An aspartate, one helical turn from a lysine, stands out in a tyrosine-rich site on the target, a helix-turn-helix type 11 domain-containing protein from Cytophagia. The binder is an antibody Fv. All structures and outcomes here are computed predictions, not assay measurements.

Target, possibly one domain of the protein: MEKQIERIERLHNLIRLKATGTPKECAEKLEISERQLYRLLDLMKELGAPVYYEVYYRAYCYEYEVEWSFGFKKLIKTY

Starting design: VH: EVQLVQSGAEVKKPGASVKVSCKASGYDLTDPAIYWVRQAPGQGLEWIGEIALSKSKTNFNEKFKSRATLTVDTSTSTAYLELSSLRSEDTAVYYCARYPASGYWGQGTLVTVSS VL: DIQMTQSPSSLSASVGDRVTITCKASQNVYNLLAWFQQKPGKAPKGLIYSAKYLRSGVPSRFSGSGSGTDFTLTISSLQPEDFATYYCQQKYSYPLTFGQGTKVEIK

Predicted complex (target, then binder):
Amino acid sequence: MEKQIERIERLHNLIRLKATGTPKECAEKLEISERQLYRLLDLMKELGAPVYYEVYYRAYCYEYEVEWSFGFKKLIKTY
Amino acid sequence: EVQLVQSGAEVKKPGASVKVSCKASGYDLTDPAIYWVRQAPGQGLEWIGEIALSKSKTNFNEKFKSRATLTVDTSTSTAYLELSSLRSEDTAVYYCARYPASGYWGQGTLVTVSS
Amino acid sequence: DIQMTQSPSSLSASVGDRVTITCKASQNVYNLLAWFQQKPGKAPKGLIYSAKYLRSGVPSRFSGSGSGTDFTLTISSLQPEDFATYYCQQKYSYPLTFGQGTKVEIK
């Protein structure tokens, strides 16, 4: 469980920053297989993440601004 | 609620140029690229190229690179495709499209090239 | 360039039939494949992205599967409004090529 939470947090931050790279590069950065990456992306989609791949950025992106938290979270205001 | 509204149909002679506009509204500026795609009568879809609204960086299908120009006017959120040296095989409906997965498409602009 | 080949080029089917369309890429495109529906005289409409995720508002009778080079679009029970031409497109690398299309006609 802790390992999956940690992977979601790492992937979320990479997506926010448009820093994942291709599926292969993203899996390498997370030190997981491509199959594990697809399962992790499926889980993020089930949790409501609007993730998609954007060829212009060569990266996974969010369709709209999102916030990720597990357990207690601090509210973040967007200006 | 993203809308892409294109300019009206054009009739052109061979050798002329055409400029098609695509105005984006309801769009989130954090994801700025617009694709251009065409479809000749009775034919499939053909990707022409794309341009970022926030930066005039382009990627082209090589087939069109020498004759196509993609530009943006960020003040009006409008993208443009200009195709020069028109030939009869350029007769097609021209679409702009974008994000996500090309889920937002303009209504199409018919360009007819005839003598 | 990555070539996308659809099969079949056309098919005839009845309302209620299960319809399967395939798309083969000439190179690995991971799961970065989209499916589109187009009716005559209309702009294409996005159905599926990343091989299997339905766009908002797309009926659940549509599903997608595959990764790498082999992809499938399935309509589990064909409806009258589903008679259209379907296209795949790879979204991995430029140029963003389409399949040649599959026309689904009323039998």
């Amino acid at each position: 469980m802790e390992k999956q939470i940690e992977r979601i947090e790492r992937l979320h931050n990479l997506i926010r920053l448009k820093a994942t790279g291709t599926p292969k590069e993203c899996a390498e950065k997370l030190e997981i297989s491509e199959r594990q990456l697809y399962r992790l992306l499926d889980l993020m989609k089930e949790l409501g993440a609007p993730v998609y791949y954007e060829v212009y950025y060569r990266a996974y992106c969010y369709e709209y601004e999102v916030e990720w938290s597990f357990g207690f979270k601090k509210l973040i205001k967007t200006y | 609620e993203v809308q892409l509204v294109q300019s009206g149909a054009e009739v052109k002679k061979p050798g002329a140029s055409v400029k098609v506009s695509c105005k984006a509204s309801g769009y989130d500026l954090t994801d700025p690229a617009i694709y251009w795609v065409r479809q000749a009568p009775g034919q499939g879809l053909e990707w022409i190229g794309e341009i970022a609204l926030s930066k005039s960086k382009t990627n082209f299908n090589e087939k069109f690179k020498s004759r196509a120009t993609l530009t943006v006017d960020t003040s009006t959120s409008t993208a443009y495709l200009e195709l020069s040296s028109l030939r009869s095989e350029d007769t097609a409906v021209y679409y702009c499209a974008r994000y996500p997965a090309s889920g937002y498409w303009g209504q199409g602009t018919l360009v007819t090239v005839s003598s | 360039d990555i070539q996308m080949t659809q099969s079949p080029s056309s098919l005839s089917a009845s309302v209620g039939d299960r319809v399967t369309i395939t798309c083969k890429a000439s190179q690995n495109v991971y799961n970065l494949l989209a499916w589109f529906q187009q009716k005559p005289g209309k702009a294409p409409k996005g159905l599926i992205y990343s091989a299997k995720y339905l766009r908002s508002g797309v009926p659940s009778r549509f599903s997608g599967s595959g990764s790498g080079t082999d992809f499938t679009l399935t309509i589990s029970s064909l409806q009258p409004e589903d008679f259209a031409t379907y296209y795949c497109q790879q979204k991995y690398s430029y140029p963003l090529t389409f399949g040649q299309g599959t026309k689904v006609e009323i039998k």

H: and L: mark the binder's heavy and light chains, each numbered sequentially; target residues have no prefix. Each mutant is made from the running best, initially the starting design, and its edits carry forward only if it improves on that design.

## Mutant 1

Q: H:E50, in CDR-H2, grazes Y56. Would binding be better or worse after E to L at position H:50?

A: Neither, it is predicted to be similar. Leucine only brushes V55 and Y56, probably too lightly to matter.

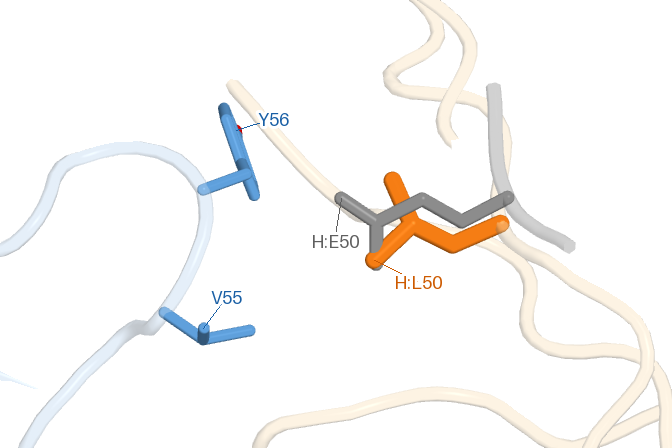
E to L at position H:50, with the old side chain gray, the new one orange, and target V55 and Y56 blue. Only one of the repeated predictions is pictured each time, with dashes for its possible hydrogen bonds; a bond that most other predictions lack is treated as absent in the text.

## Mutant 2

Q: L:Y53, in CDR-L2, hydrogen-bonds to D42 and rests against K45. Does Y to R at position L:53 improve binding?

A: No, predicted binding is far worse, and no reliable pose emerges. Trading a ring for a positive charge beside K45 may be the cost.

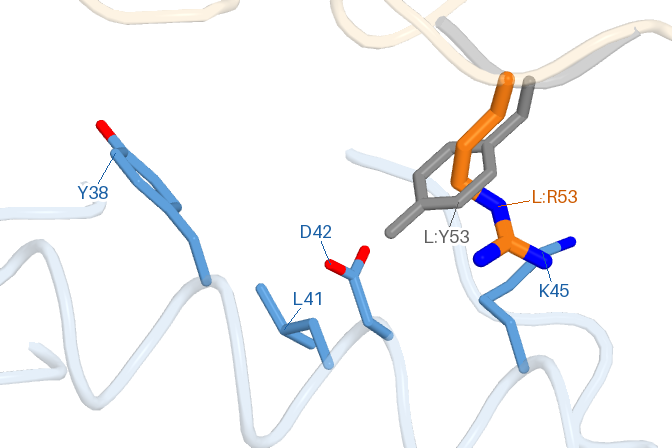
Y to R at position L:53, overlaid on the earlier pose near D42 and K45.

## Mutant 3

Q: H:Y99, in CDR-H3, lies against Y52, while L:Y30, in CDR-L1, covers P23, K24 and E34. Would Y to I at position H:99 and Y to L at position L:30 make a better binder?

A: Probably not; it looks far worse in the prediction. The binder cannot be placed with confidence. Losing two broad rings may remove too much packing, though neither edit is tested alone.

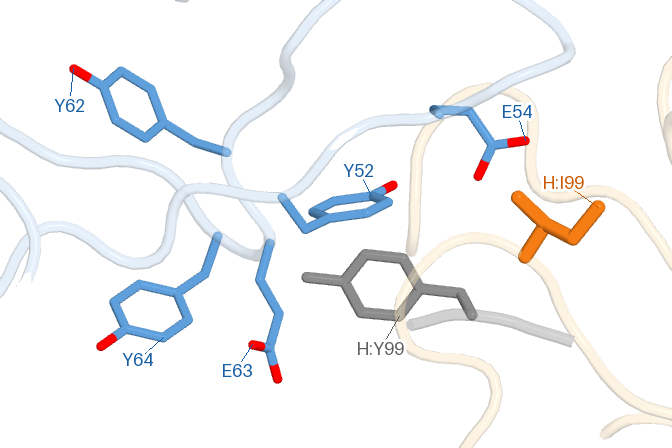
Y to I at position H:99, overlaid on the earlier pose near Y52, E54 and E63.

## Mutant 4

Q: H:P100 touches Y52 and E63, L:L32 touches P23 and target Y53, and L:Y53 meets D42 and K45. Would binding be better or worse after P to S at position H:100, L to Y at position L:32 and Y to R at position L:53?

A: Far worse, the prediction says, with no dependable pose. The arginine is damaging alone, so it may suffice to explain this.

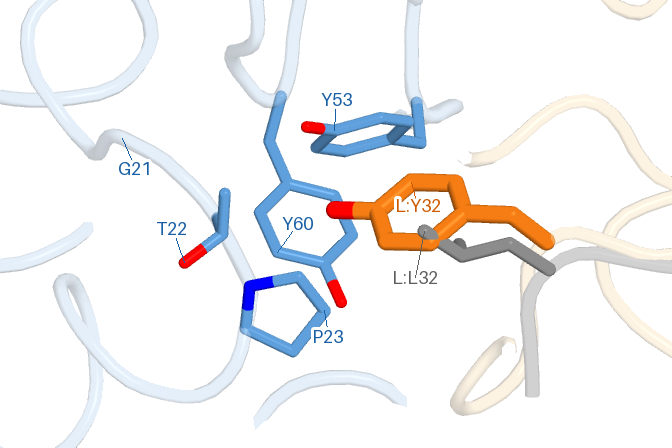
L to Y at position L:32, overlaid on the earlier pose near target P23, Y53 and Y60.

## Mutant 5

Q: L:N31, in CDR-L1, leans on Y38. Does N to R at position L:31 strengthen binding?

A: Yes, predicted binding goes up. Arginine keeps the Y38 contact and reaches D42 for a salt bridge, which likely outweighs L:Y92 losing touch with T22. This becomes the running best.

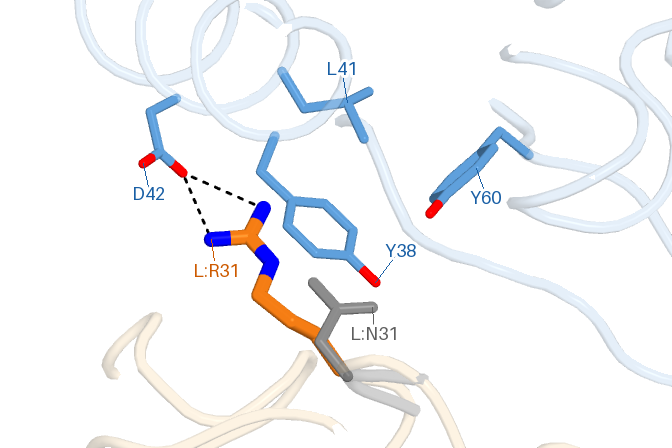
N to R at position L:31, beside Y38 and D42.

## Mutant 6

Q: L:L32 sits against P23 and target Y53; framework residue L:Y49 hydrogen-bonds to K45 and touches Y52. Would L to F at position L:32 and Y to D at position L:49 help?

A: Probably not; modelled binding is far worse. Phenylalanine adds Y60, but aspartate holds no lasting contact, and L:Y30 loses K24 and E34. The missing tyrosine, crowding by the new ring, or both could be responsible.

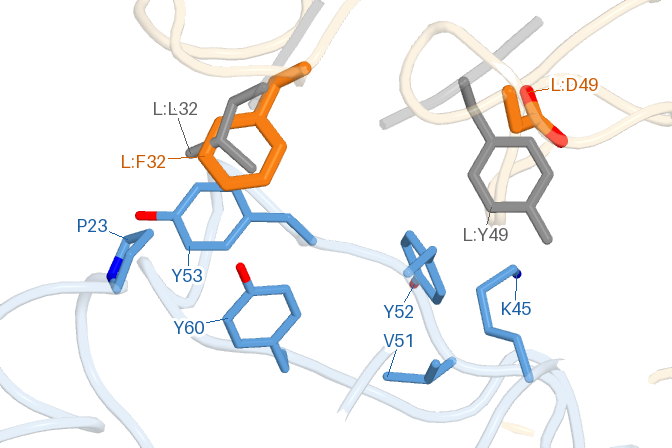
L to F at position L:32 and Y to D at position L:49, with P23, K45, Y52 and Y60.

## Mutant 7

Q: H:K57 grazes Y56, L:Y30 covers P23, K24 and E34, and L:Y49 meets K45 and Y52. Would binding rise or fall after K to L at position H:57, Y to Q at position L:30 and Y to R at position L:49?

A: It is predicted to fall sharply. With no trustworthy pose, the cause is uncertain, but two interface rings are gone and arginine may repel K45.

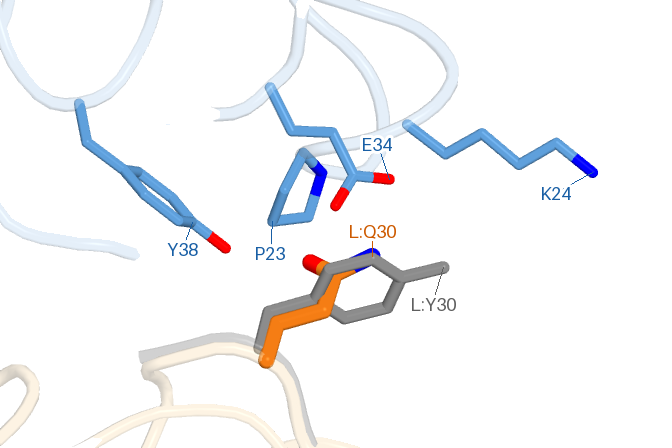
Y to Q at position L:30, overlaid on the earlier pose near P23, K24 and E34.

## Mutant 8

Q: H:P32, in CDR-H1, rests on Y56 and Y57, while L:R31 touches Y38 and pairs with D42. Do P to S at position H:32 and R to N at position L:31 improve binding?

A: No, it is expected to bind worse. Serine makes no stable contact, and asparagine keeps only Y38. Undoing the earlier salt bridge probably explains at least part of the drop.

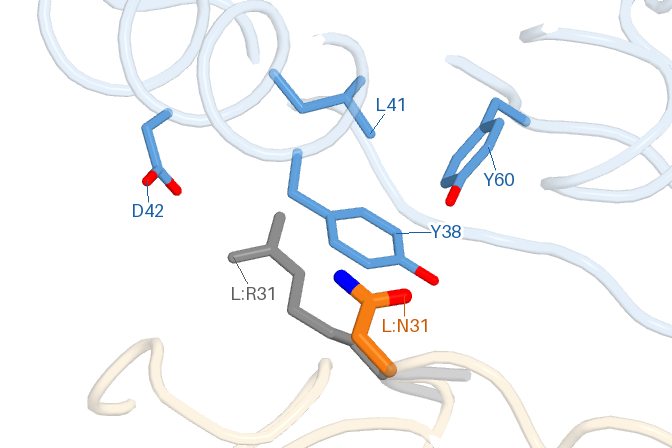
R to N at position L:31, beside Y38 and D42.

## Mutant 9

Q: H:P100 touches Y52; L:Y53 hydrogen-bonds to D42 and lies against it and K45. Would P to T at position H:100 and Y to W at position L:53 make a better binder?

A: Probably, yes; predicted binding improves, and both edits join the running best. Threonine keeps Y52 and hydrogen-bonds to E63, as H:S102 now does too. Tryptophan retains a hydrogen bond to D42 while spreading over L41, K45 and V51. The gain could come from hydroxyls that suit a carboxylate, from a larger ring covering nonpolar surface, or from both.

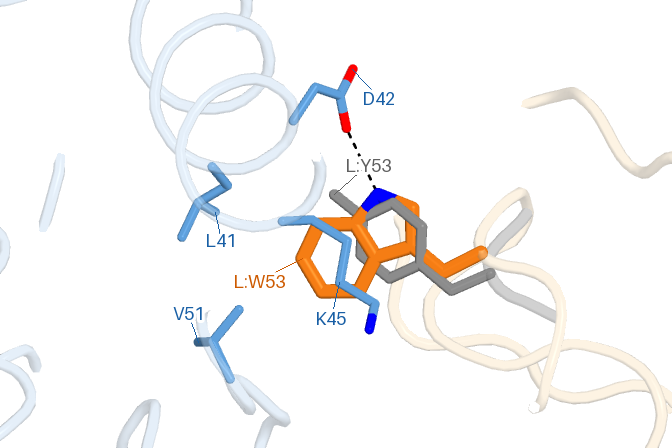
Y to W at position L:53, with L41, D42, K45 and V51.

## Mutant 10

Q: L:L32 contacts P23 and target Y53, and L:Y92, in CDR-L3, contacts T22. Would binding be better or worse after L to E at position L:32 and Y to G at position L:92?

A: Far worse, by prediction. Glutamate keeps target Y53 but loses P23, glycine only skims the surface, and L:L96 leaves V55. This largely nonpolar patch likely suits neither a charge nor a missing side chain, though the effects are not separated.

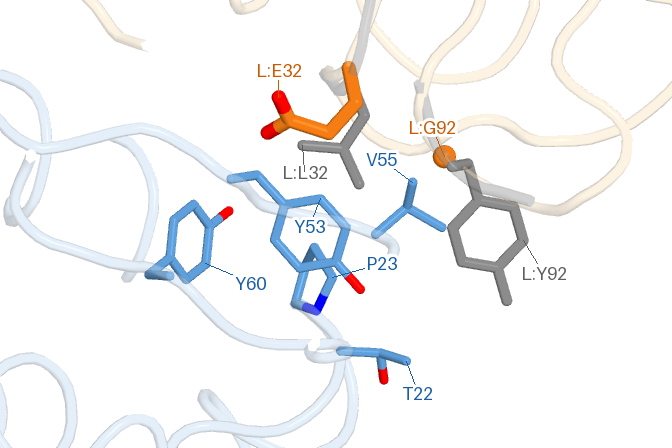
L to E at position L:32 and Y to G at position L:92, with target T22, P23, Y53 and V55.

## Mutant 11

Q: H:Y35 has no stable contact, H:E50 sits near the like-charged E54, and L:Y30 covers P23, K24 and E34. Do Y to I at position H:35, E to P at position H:50 and Y to H at position L:30 strengthen binding?

A: No, computed binding stays about the same. Neither new heavy-chain residue engages the target, while histidine keeps P23 and hydrogen-bonds to E34. Elsewhere, H:R98 pairs with E63 and L:Y49 loses Y52, among other shifts that may cancel out.

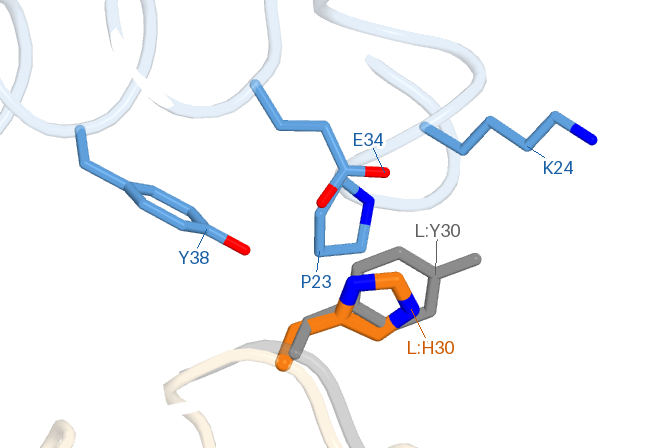
Y to H at position L:30, beside P23, K24 and E34.

## Mutant 12

Q: L:R31 touches Y38 and pairs with D42, while L:L96 rests on V55. Would R to K at position L:31 and L to I at position L:96 help?

A: Probably not; predicted binding is worse. Lysine keeps Y38 without the salt bridge, and isoleucine loses V55. Either loss could matter, suggesting that reach and shape count even when charge and polarity are conserved.

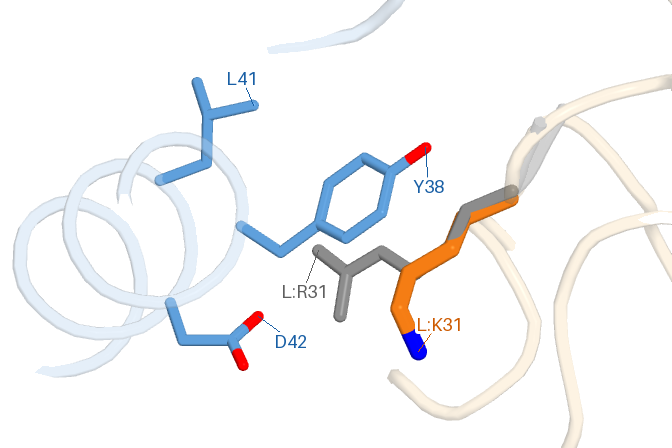
R to K at position L:31, with Y38, L41 and D42.

## Mutant 13

Q: H:A101, in CDR-H3, lightly brushes P50, V51, Y52 and E63. Would binding rise or fall after A to S at position H:101?

A: Neither, it is expected to be similar. Serine hydrogen-bonds to E63, and H:R98 gains a salt bridge there. These bonds may merely replace ones made with water.

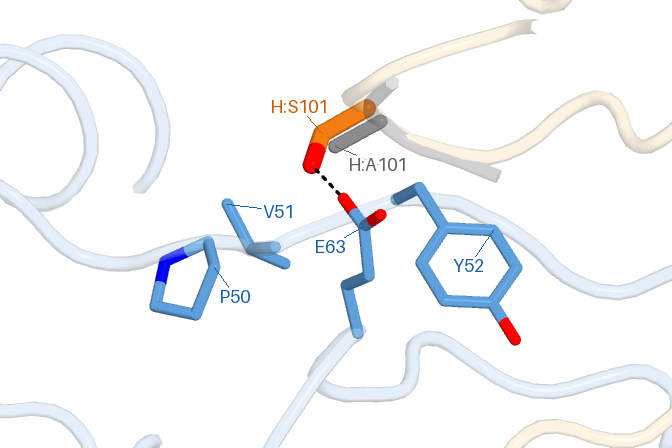
A to S at position H:101, near P50, V51, Y52 and E63.

## Mutant 14

Q: L:L32 contacts P23 and target Y53, L:K91 grazes target Y53 and V55, and L:Y92 touches T22. Do L to I at position L:32, K to R at position L:91 and Y to F at position L:92 improve binding?

A: Yes, modelled binding goes up, and all three enter the running best. Isoleucine and arginine keep their predecessors' contacts, phenylalanine adds target Y53, and H:A101 settles against P50. A snugger nonpolar fit is plausible, but no single edit can be credited.

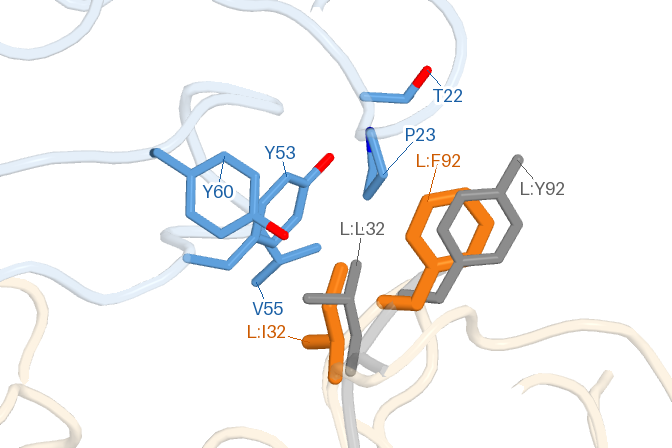
L to I at position L:32 and Y to F at position L:92, with target T22, P23 and Y53.

## Mutant 15

Q: L:S93, in CDR-L3, just reaches V55. Would S to T at position L:93 make a better binder?

A: Probably not; the prediction looks unchanged. Threonine meets V55 just as faintly, so its extra methyl presumably buries little.

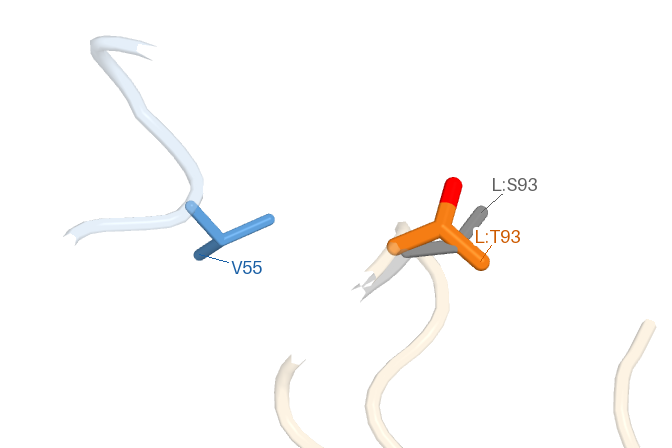
S to T at position L:93, near V55.

## Mutant 16

Q: H:D31 touches and hydrogen-bonds to Y57, H:A33 has no lasting contact, and H:Y99 lies against Y52. Would binding be better or worse after D to P at position H:31, A to V at position H:33 and Y to M at position H:99?

A: Neither, predicted binding is similar. Proline only grazes Y57, and methionine Y52 and E54. Valine fits against E54 and Y56, and H:Y35 hydrogen-bonds to E54, perhaps making up the difference.

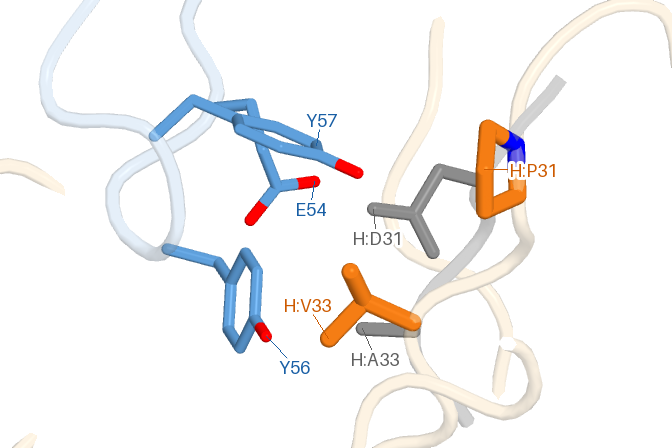
D to P at position H:31 and A to V at position H:33, with E54, Y56 and Y57.

## Mutant 17

Q: H:D31 bonds to Y57, H:E50 sits near E54, and L:W53 spans L41, D42, K45 and V51. Do D to V at position H:31, E to A at position H:50 and W to K at position L:53 strengthen binding?

A: No, it is predicted to bind worse. Valine loses Y57, and alanine skims Y56. Lysine keeps K45 and pairs with E46, but gives up L41, D42 and V51. The lost ring is the likeliest cause, since other edits at both heavy-chain positions are tolerated.

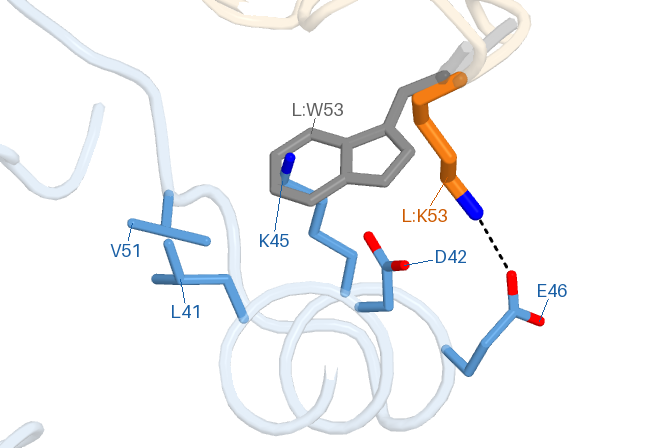
W to K at position L:53, with L41, D42, K45, E46 and V51.

## Mutant 18

Q: H:A101 now rests against P50 and E63. Would A to S at position H:101 help in this setting?

A: Probably not; computed binding looks unchanged. Serine keeps P50 and hydrogen-bonds to E63, which H:T100 and H:S102 may already serve well enough.

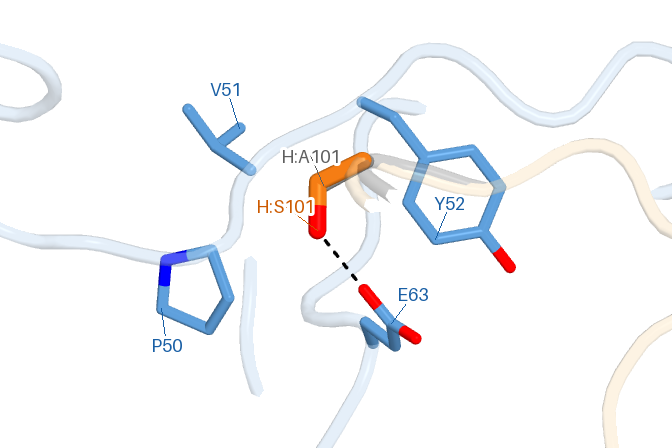
A to S at position H:101, beside P50 and E63.

## What this target wants

The overall best is mutant 14, predicted to bind far better than the start, with a confidently modelled interface. It carries H:T100, L:R31, L:I32, L:W53, L:R91 and L:F92.

Final design: VH: EVQLVQSGAEVKKPGASVKVSCKASGYDLTDPAIYWVRQAPGQGLEWIGEIALSKSKTNFNEKFKSRATLTVDTSTSTAYLELSSLRSEDTAVYYCARYTASGYWGQGTLVTVSS VL: DIQMTQSPSSLSASVGDRVTITCKASQNVYRILAWFQQKPGKAPKGLIYSAKWLRSGVPSRFSGSGSGTDFTLTISSLQPEDFATYYCQQRFSYPLTFGQGTKVEIK

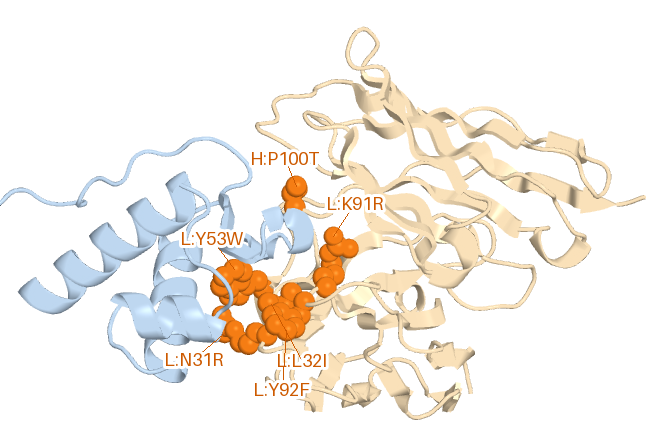
The whole final complex, with the target pale blue, the binder pale orange and side chains that differ from the start as orange spheres.

At the helix bearing D42 and K45, the predictions favor arginine at L:31, the only gain traced to a single edit, joining L:K52 in pairing with D42. They also favor rings that can donate hydrogen bonds: tryptophan at L:53 and tyrosine at L:49.

Around target T22, P23, Y53 and V55, they favor a ring at L:30, a branched nonpolar residue at L:32, phenylalanine at L:92 and leucine at L:96. In CDR-H3, hydroxyls at H:100 and H:102 engage E63, while another at H:101 adds no clear benefit. The heavy-chain edge facing Y56 and Y57 appears more tolerant.

The predictions argue against charged replacements at L:32, L:49 and L:53, and against stripping the rings from L:30 or L:92, although most of that evidence comes from combined edits.